A phenylalanine on a β-strand sits in the middle of this site, with a tyrosine a little way along the same strand and an arginine-bearing helix to one side. The target is an IS200/IS605 family transposase from a Gemmatimonadota bacterium, possibly just one domain of it, and the binder is a 64-residue miniprotein. All structures and outcomes here come from prediction, with nothing measured in an assay.

Target sequence: MAAHSFVWIRVHCIWTTYRRQPWLDTDWRHQLYRCLSGIARRKGALLLCAGGVQDHIHLYLSLPPDRSIASLVNALKANSCRWIHATFPRRRLSAWQTGYAAFSVSKRSEQRLMSYILNQEAHHRREELQREMERFLDRHGLRPGASPGVLAASPRA

Starting binder: MKVVVQGDDSVTAENKAALIQDAMDAPEAIADGDPEIEEALRQLQAKKEAIQNGEIINHIEIHT

This is the structural model for those sequences.
């Protein structure tokens, strides 16, 4: 009876590339987000915002009352993978990892969530550098306590 | 509050733990004294630690 219900169902979804391979490049993510938005709409859902880094994606979705998140995630992954391969022949080995995380979203957390999703690249860059510096310091017995994001570790090269 | 984390045997323990940590870091997991969110966070942390200690966990579902 979905057509006769008034529902507000919001979900934050996260999933990764296959084996966290870093193929989700910034130069075409916007095209992917448009593709995902179209798939969601054809399934009766709405993609309210999207963000990500090279190895995972965050989606904020509005669900219809008669569709499970599992079903929607499967459709989004399968159809977007097909679209990637058709649109970018050099990316035919790009694939999503099985699995996802999903959360119900309250109205009070919506704005913070959208900001968090839209700033994913900056957020994970800071965390990656901090973790690399912590591993370096640990290996050399130099852990002086908190050095919160001020010390930059070199990228793994 | 409802949280689902889904994986399978092809996902490494490290990647499962990272996915759970991403869930716990998200803004909707800010408890601000809410006991339902605090309980959900406690359960997620316990599952993350179990995975890091070698347990095979492929599905987590929390309803509070």
């Amino acid at each position: 009876m979905a057509a006769h219900s008034f529902v507000w169902i919001r979900v934050h979804c996260i999933w990764t590339t296959y084996r966290r391979q870093p193929w989700l490049d910034t130069d075409w993510r916007h095209q992917l987000y448009r593709c995902l938005s179209g798939i969601a709409r054809r399934k009766g859902a709405l993609l309210l915002c999207a963000g990500g880094v090279q190895d995972h994606i965050h989606l904020y979705l509005s669900l219809p009352p008669d569709r499970s998140i599992a079903s929607l995630v499967n459709a989004l992954k399968a159809n977007s993978c097909r679209w990637i391969h058709a649109t970018f022949p050099r990316r035919r080995l790009s694939a999503w990892q099985t699995g996802y995380a999903a959360f119900s979203v309250s109205k009070r957390s919506e704005q913070r969530l959208m900001s968090y999703i839209l700033n994913q690249e900056a957020h994970h860059r800071r965390e990656e550098l901090q973790r690399e510096m912590e591993r370096f310091l640990d290996r050399h017995g130099l852990r002086p306590g908190a050095s919160p994001g001020v010390l930059a570790a070199s990228p793994r090269a | 509050m409802k949280v689902v984390v889904q994986g399978d045997d092809s996902v490494t323990a490290e990647n499962k733990a990272a996915l759970i940590q991403d869930a716990m870091d998200a803004p909707e997991a800010i408890a601000d004294g809410d006991p339902e969110i605090e309980e959900a966070l406690r359960q997620l942390q316990a599952k993350k630690e179990a995975i890091q200690n070698g347990e095979i966990i492929n599905h987590i579902e929390i309803h509070t």

That phenylalanine is the target's Phe103. In the starting model, the binder's first strand runs alongside it, with Lys2, Val4 and Gln6 making backbone hydrogen bonds to the target's Ser104, Ala102 and Tyr100, respectively. The binder's first helix lies across the neighbouring surface, from the target's Arg20 over Ile14 to Arg112, Leu113 and Tyr116. Each round mutates the binder and compares the result with the incumbent, the best design so far.

The first round tries p.Asn15Phe, which is predicted to reduce affinity relative to the starting design. The binder's Asn15 lies on the helix, against the target's loop residue Arg20. With phenylalanine there, the model cannot place the binder reliably. A bulky, nonpolar ring may be a poor match for this polar loop.

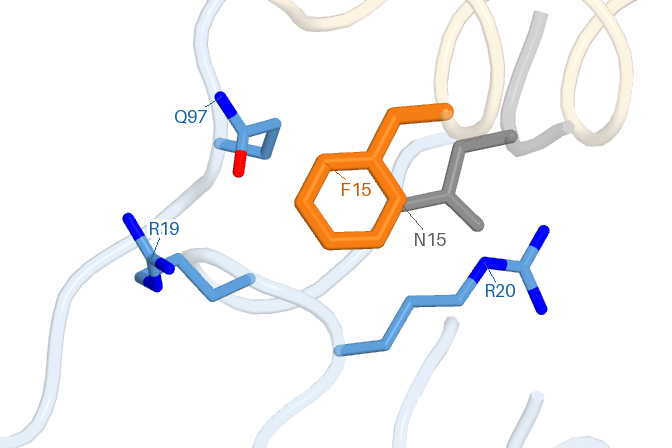
The p.Asn15Phe mutation near the target's Arg19, Arg20 and Gln97, with the old side chain in gray, the new one in orange and target residues in blue. Each close-up shows one of several predicted models, with close polar atoms joined by dashes; only those that persist from model to model count as bonds in the text.

For predicted binding, p.Met1Glu is detrimental. The binder's Met1, at the tip of the strand, only grazes the target's Phe103 and Ser104, and the glutamate variant has no convincing docked structure. A charge beside the aromatic ring may be unwelcome, though so light a contact explains little.

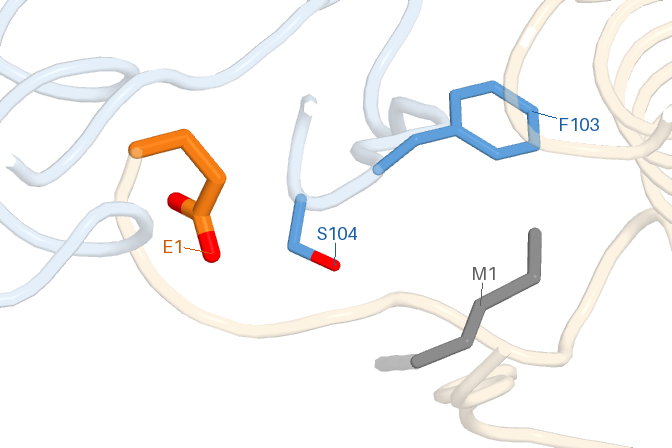
The p.Met1Glu variant, laid onto the earlier pose, beside the target's Phe103 and Ser104.

Next, p.Leu19His is flagged for a possible loss of affinity. From the binder's helix, Leu19 rests on the target's Ile14, Tyr100 and Ala101, a largely hydrophobic patch. Histidine leaves the binding mode uncertain, plausibly because its polar ring needs hydrogen-bond partners that this patch does not readily offer.

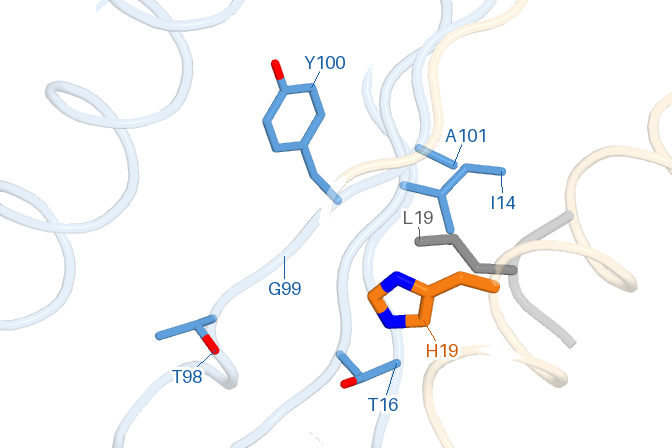
The p.Leu19His mutation with the target's Ile14, Thr16, Tyr100 and Ala101.

Per the model, p.Ala23Glu probably lowers affinity. One helical turn beyond Leu19, the binder's Ala23 sits against the target's Phe103. No dependable complex emerges with glutamate, which would presumably have to shed water from its carboxylate to fit against the ring.

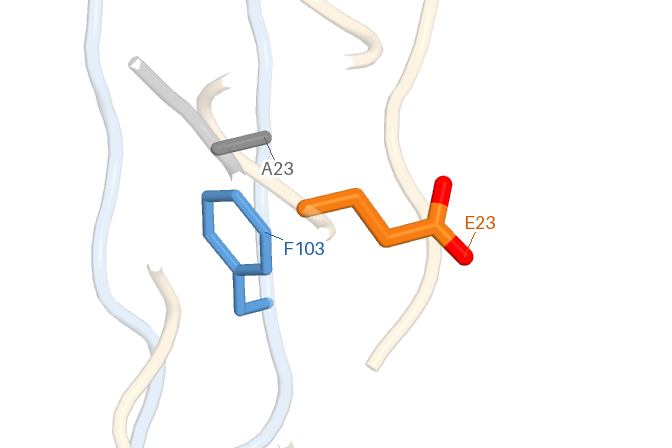
The p.Ala23Glu variant, laid onto the earlier pose, next to the target's Phe103.

Once p.Ala26Tyr is in the sequence, affinity is expected to be lower. The binder's Ala26, further along the helix, just brushes the target's His12. With tyrosine the model fails to settle on an arrangement, so a light contact may not mean there is room for a large ring.

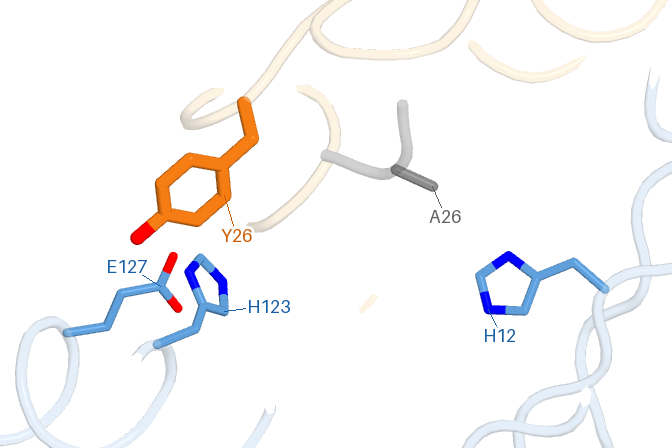
The p.Ala26Tyr variant, laid onto the earlier pose, with the target's His12, His123 and Glu127.

Against the incumbent, still the starting design, p.Val3Thr is predicted to weaken binding. The binder's Val3 reaches from the strand to the target's Phe103. Threonine has nearly the same shape but trades a methyl for a hydroxyl, and the docking becomes unreliable. That suggests the ring prefers a nonpolar neighbour here.

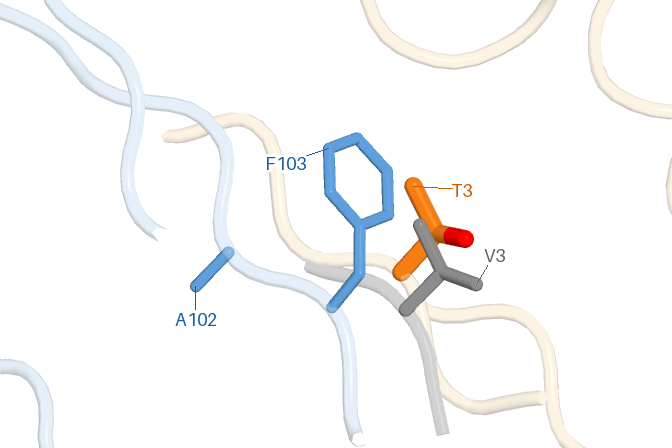
The p.Val3Thr mutation beside the target's Ala102 and Phe103.

In the prediction, p.Gln6Ile is neutral for binding. Glutamine and isoleucine both lie against the target's Tyr100, and both keep the backbone hydrogen bond to it. This strand position seems to contribute in a way that either side chain supports. The incumbent keeps Gln6.

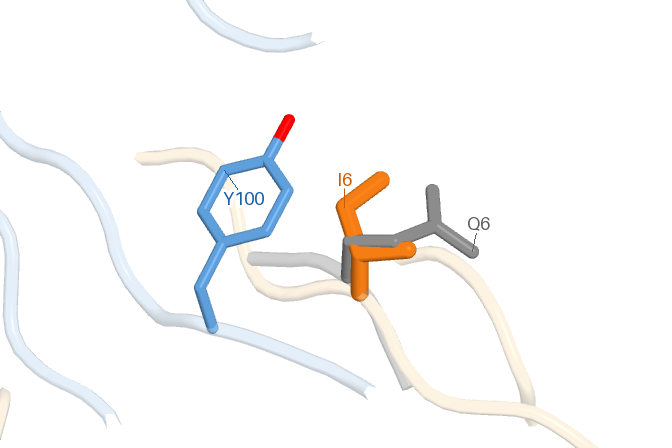
The p.Gln6Ile mutation against the target's Tyr100.

A possible affinity loss is the model's flag on p.Val5Ala. The binder's Val5 has only marginal contact with the target's Tyr100 and Ala101, yet the alanine variant cannot be positioned with confidence. The contacts don't account for this, although valine's greater preference for β-strands may help hold the binder in shape.

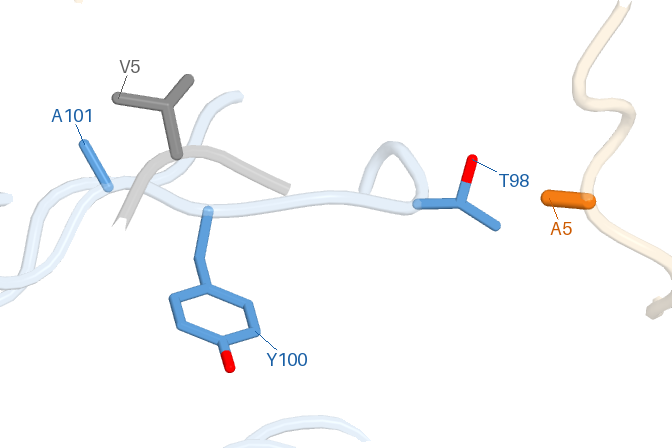
The p.Val5Ala variant, laid onto the earlier pose, near the target's Thr98, Tyr100 and Ala101.

According to the model, p.Asp22Ile probably boosts affinity, and by a large margin. On the binder's helix, Asp22 only skims the target's Ile14, His56, Tyr116 and His124, whereas isoleucine settles against Ile14 and His56. The likely reason is that a branched hydrocarbon covers this surface well and spares the cost of partly burying a charge.

Other contacts shift too. The binder's Asp8 and Ser10 lose their hydrogen bonds to the target's Thr98, which now meets Val11. The binder's Ala18 replaces Asn15 against the target's Arg20, and Asn15 gains a hydrogen bond to Gln97. This design becomes the incumbent.

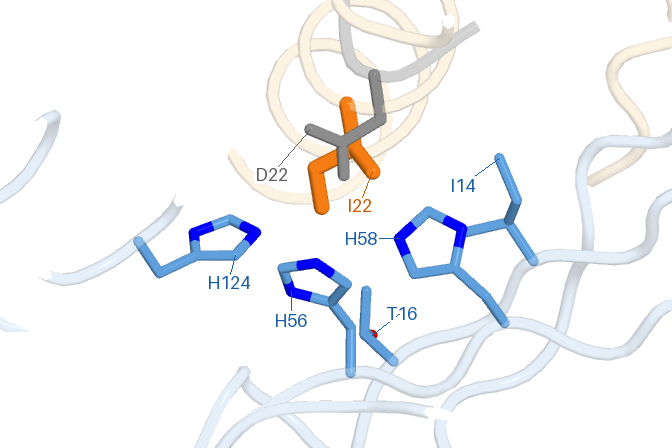
The p.Asp22Ile mutation with the target's Ile14, His56, His58 and His124.

With p.Asp25Arg added, predicted affinity is much lower. The binder's helical Asp25 lies close to the target's Glu127, so reversing the charge might seem a way to turn repulsion into attraction. Instead, the model finds no trustworthy placement. Arginine's length may be a problem, but the contacts leave the cause open.

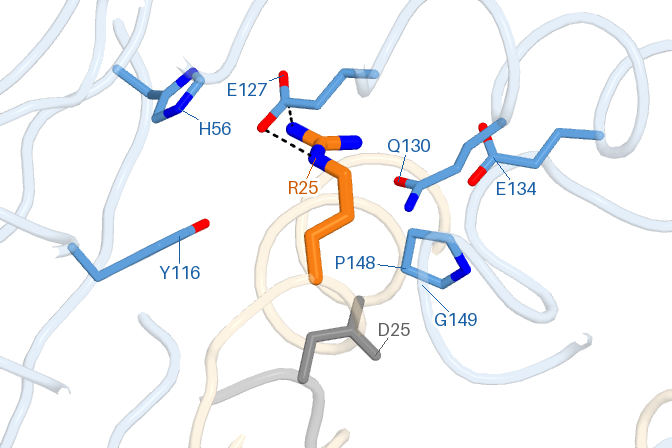
The p.Asp25Arg mutation among target residues including Tyr116, Glu127, Gln130 and Glu134.

Compared with the incumbent, p.Val4Ile is predicted to enhance affinity. Both residues make the same backbone hydrogen bond from the binder's strand to the target's Ala102, and no new contact appears to explain the gain. Isoleucine does preserve the β-branching that suits a strand. It joins Ile22 in the incumbent.

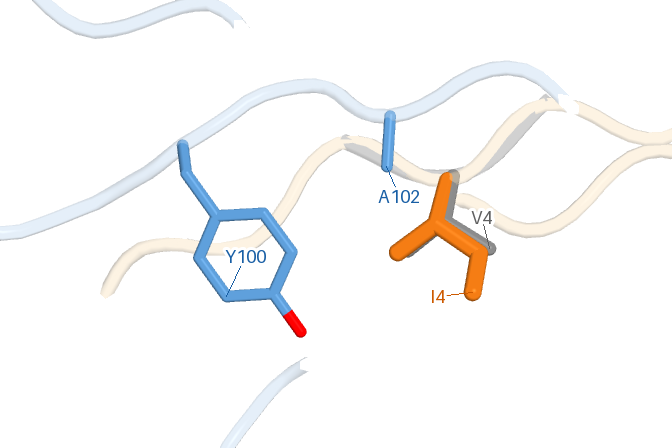
The p.Val4Ile mutation beside the target's Tyr100 and Ala102.

Tried again on this background, p.Val5Ala is strongly detrimental to predicted binding. Val5 still makes only glancing contact with the target's Tyr100 and Ala101, and alanine again leaves the complex poorly defined. The repeat fits the idea that this valine supports the binder's own structure.

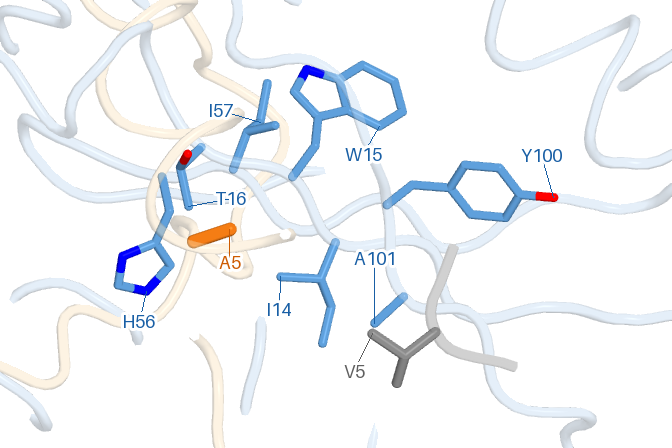
The p.Val5Ala variant, laid onto the earlier pose, with target residues including Ile14, Tyr100 and Ala101.

The model marks p.Asn15Glu as possibly making no difference to affinity. The binder's Asn15 hydrogen-bonds to the target's Gln97, while glutamate lies against Arg19, Arg20 and Gln97 and forms a salt bridge with Arg20. An ion pair on a loop competes with water, so it may only make up for the lost hydrogen bond. Asn15 stays.

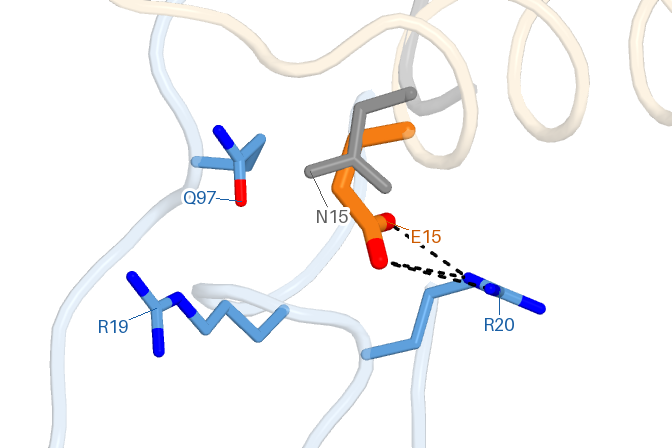
The p.Asn15Glu mutation with the target's Arg19, Arg20 and Gln97.

By the model's estimate, p.Leu19Asn probably lowers affinity sharply. Asparagine gives up leucine's contacts with the target's Ile14, Tyr100 and Ala101 and hydrogen-bonds to Arg20 instead. Elsewhere, the binder's Ile4 gains contact with the target's Tyr100, and Asp8 touches and hydrogen-bonds to Thr98, while the Asn15 bond to Gln97 and the Ala18 contact with Arg20 disappear. Taken with the histidine result, this suggests that polar groups cannot replace hydrophobic cover at position 19.

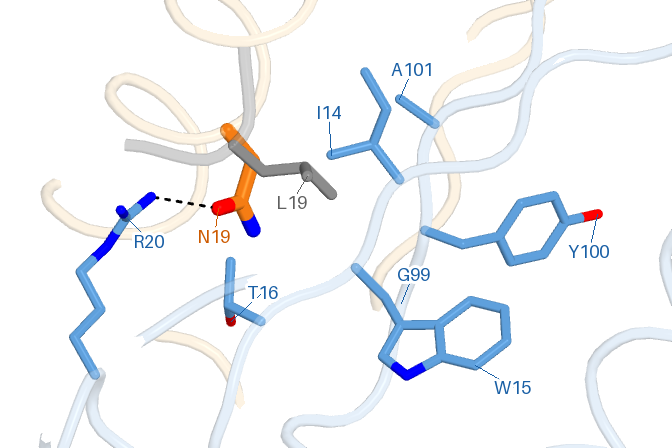
The p.Leu19Asn mutation with the target's Ile14, Arg20, Tyr100 and Ala101.

Once p.Val3Pro is in place, affinity is expected to be far lower. The binder loses the valine that rests on the target's Phe103, and the model offers no credible bound arrangement. Proline is nonpolar, but its ring restricts the backbone and probably distorts the strand between two residues that pair with the target.

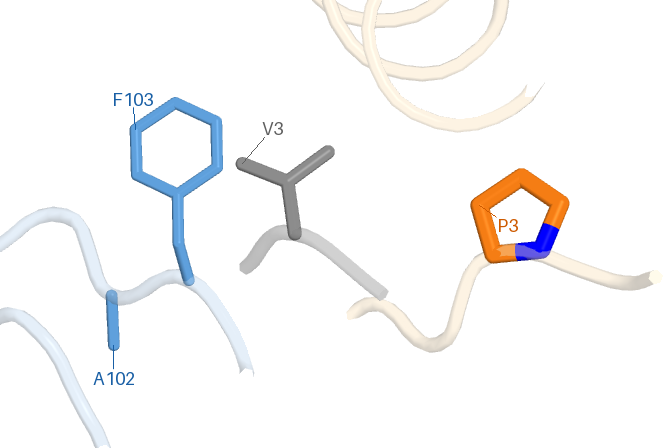
The p.Val3Pro variant, laid onto the earlier pose, beside the target's Ala102 and Phe103.

Relative to the incumbent, p.Pro27Leu is predicted to strengthen binding. The binder's Pro27 lies against the target's Arg112, Leu113 and Tyr116, whereas leucine turns to Phe103. The binder's Ala26 and Ala29 now meet the target's Tyr116, and Ile4 meets Tyr100. In exchange, the binder loses the Ala23 contact with Phe103 and the hydrogen bonds from Asn15 to Gln97 and from Glu28 to His12.

Leucine restores a backbone NH that proline lacks, which may let this stretch of helix reseat with more hydrocarbon against the target's aromatic rings. Leu27 is carried forward with Ile4 and Ile22.

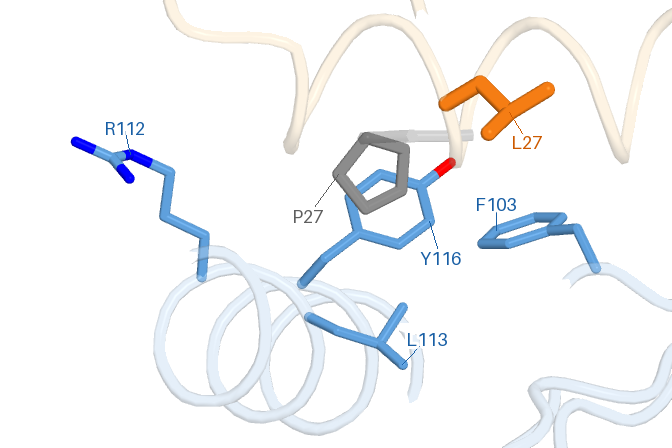
The p.Pro27Leu mutation with the target's Phe103, Arg112, Leu113 and Tyr116.

For modelled binding, p.Ile4Thr is neutral. Threonine keeps both the contact with the target's Tyr100 and the backbone hydrogen bond to Ala102. Position 4 thus accepts a hydroxyl, which makes extra hydrophobicity a doubtful explanation for isoleucine's earlier advantage over valine. The incumbent retains Ile4.

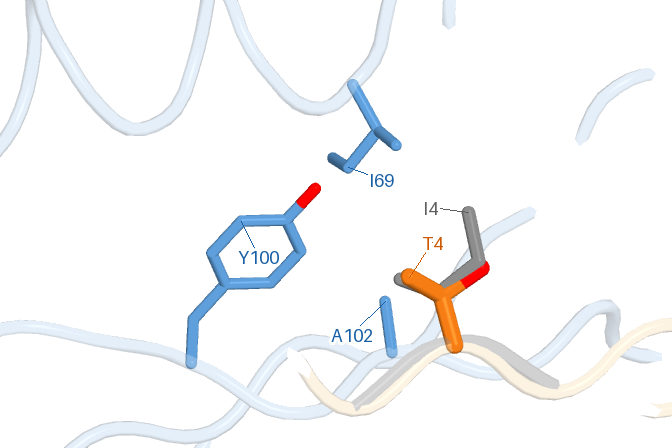
The p.Ile4Thr mutation near the target's Ile69, Tyr100 and Ala102.

The flag on p.Ala23Val is that predicted affinity may not change. In the incumbent, the binder's Ala23 is only just within reach of the target's Ile14, Ala101 and Phe103. Valine makes fuller contact with Phe103, but the binder's Asp25 also comes close to the like-charged Glu127 of the target, and the two effects may cancel. Ala23 remains.

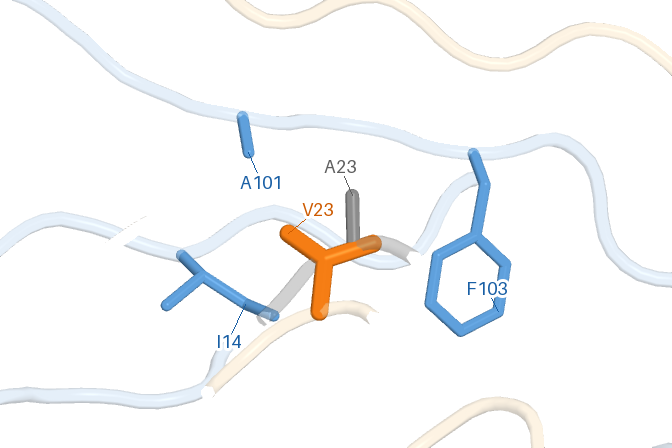
The p.Ala23Val mutation with the target's Ile14, Ala101 and Phe103.

The best design overall is p.Val4Ile/p.Asp22Ile/p.Pro27Leu. It is predicted to bind far better than the starting design, and its interface is modelled with confidence.

Final binder: MKVIVQGDDSVTAENKAALIQIAMDALEAIADGDPEIEEALRQLQAKKEAIQNGEIINHIEIHT

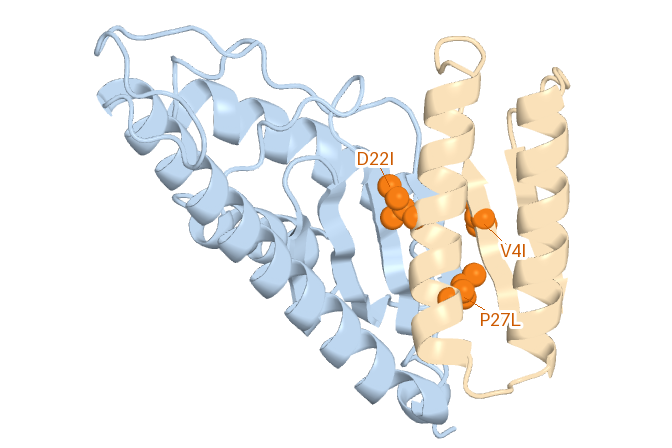
The final complex, with the target in pale blue, the binder in pale orange and the side chains that differ from the start as orange spheres.

The predictions favor a binder that pairs a strand with the target's Tyr100 to Ser104, using the backbone of its residues 2, 4 and 6. Isoleucine or threonine serves at position 4, and glutamine or isoleucine at 6. Valine is preferred at 3, against Phe103, and at 5, despite its light contact.

On the helix, they favor aliphatic side chains: Leu19 over the target's Ile14, Tyr100 and Ala101, Ile22 against Ile14 and His56, and Leu27 on Phe103. The binder's Met1, Ala26 and Ile30 also surround that ring in the final model, and Ala26 and Ala29 meet the target's Tyr116. Charge has a place at the rim, where the binder's Asp32 and Asp34 form salt bridges with the target's Arg112 and Arg108, though neither was tested by mutation. Position 15 takes asparagine or glutamate, and 23 takes alanine or valine.

The choices they disfavor are polar or charged replacements at 1, 3, 19 and 23, aspartate at 22, large rings at 15 and 26, proline at 3 or 27, alanine at 5 and arginine at 25. Overall, the predictions favor an intact strand pairing and close nonpolar cover over the target's Ile14 and Phe103.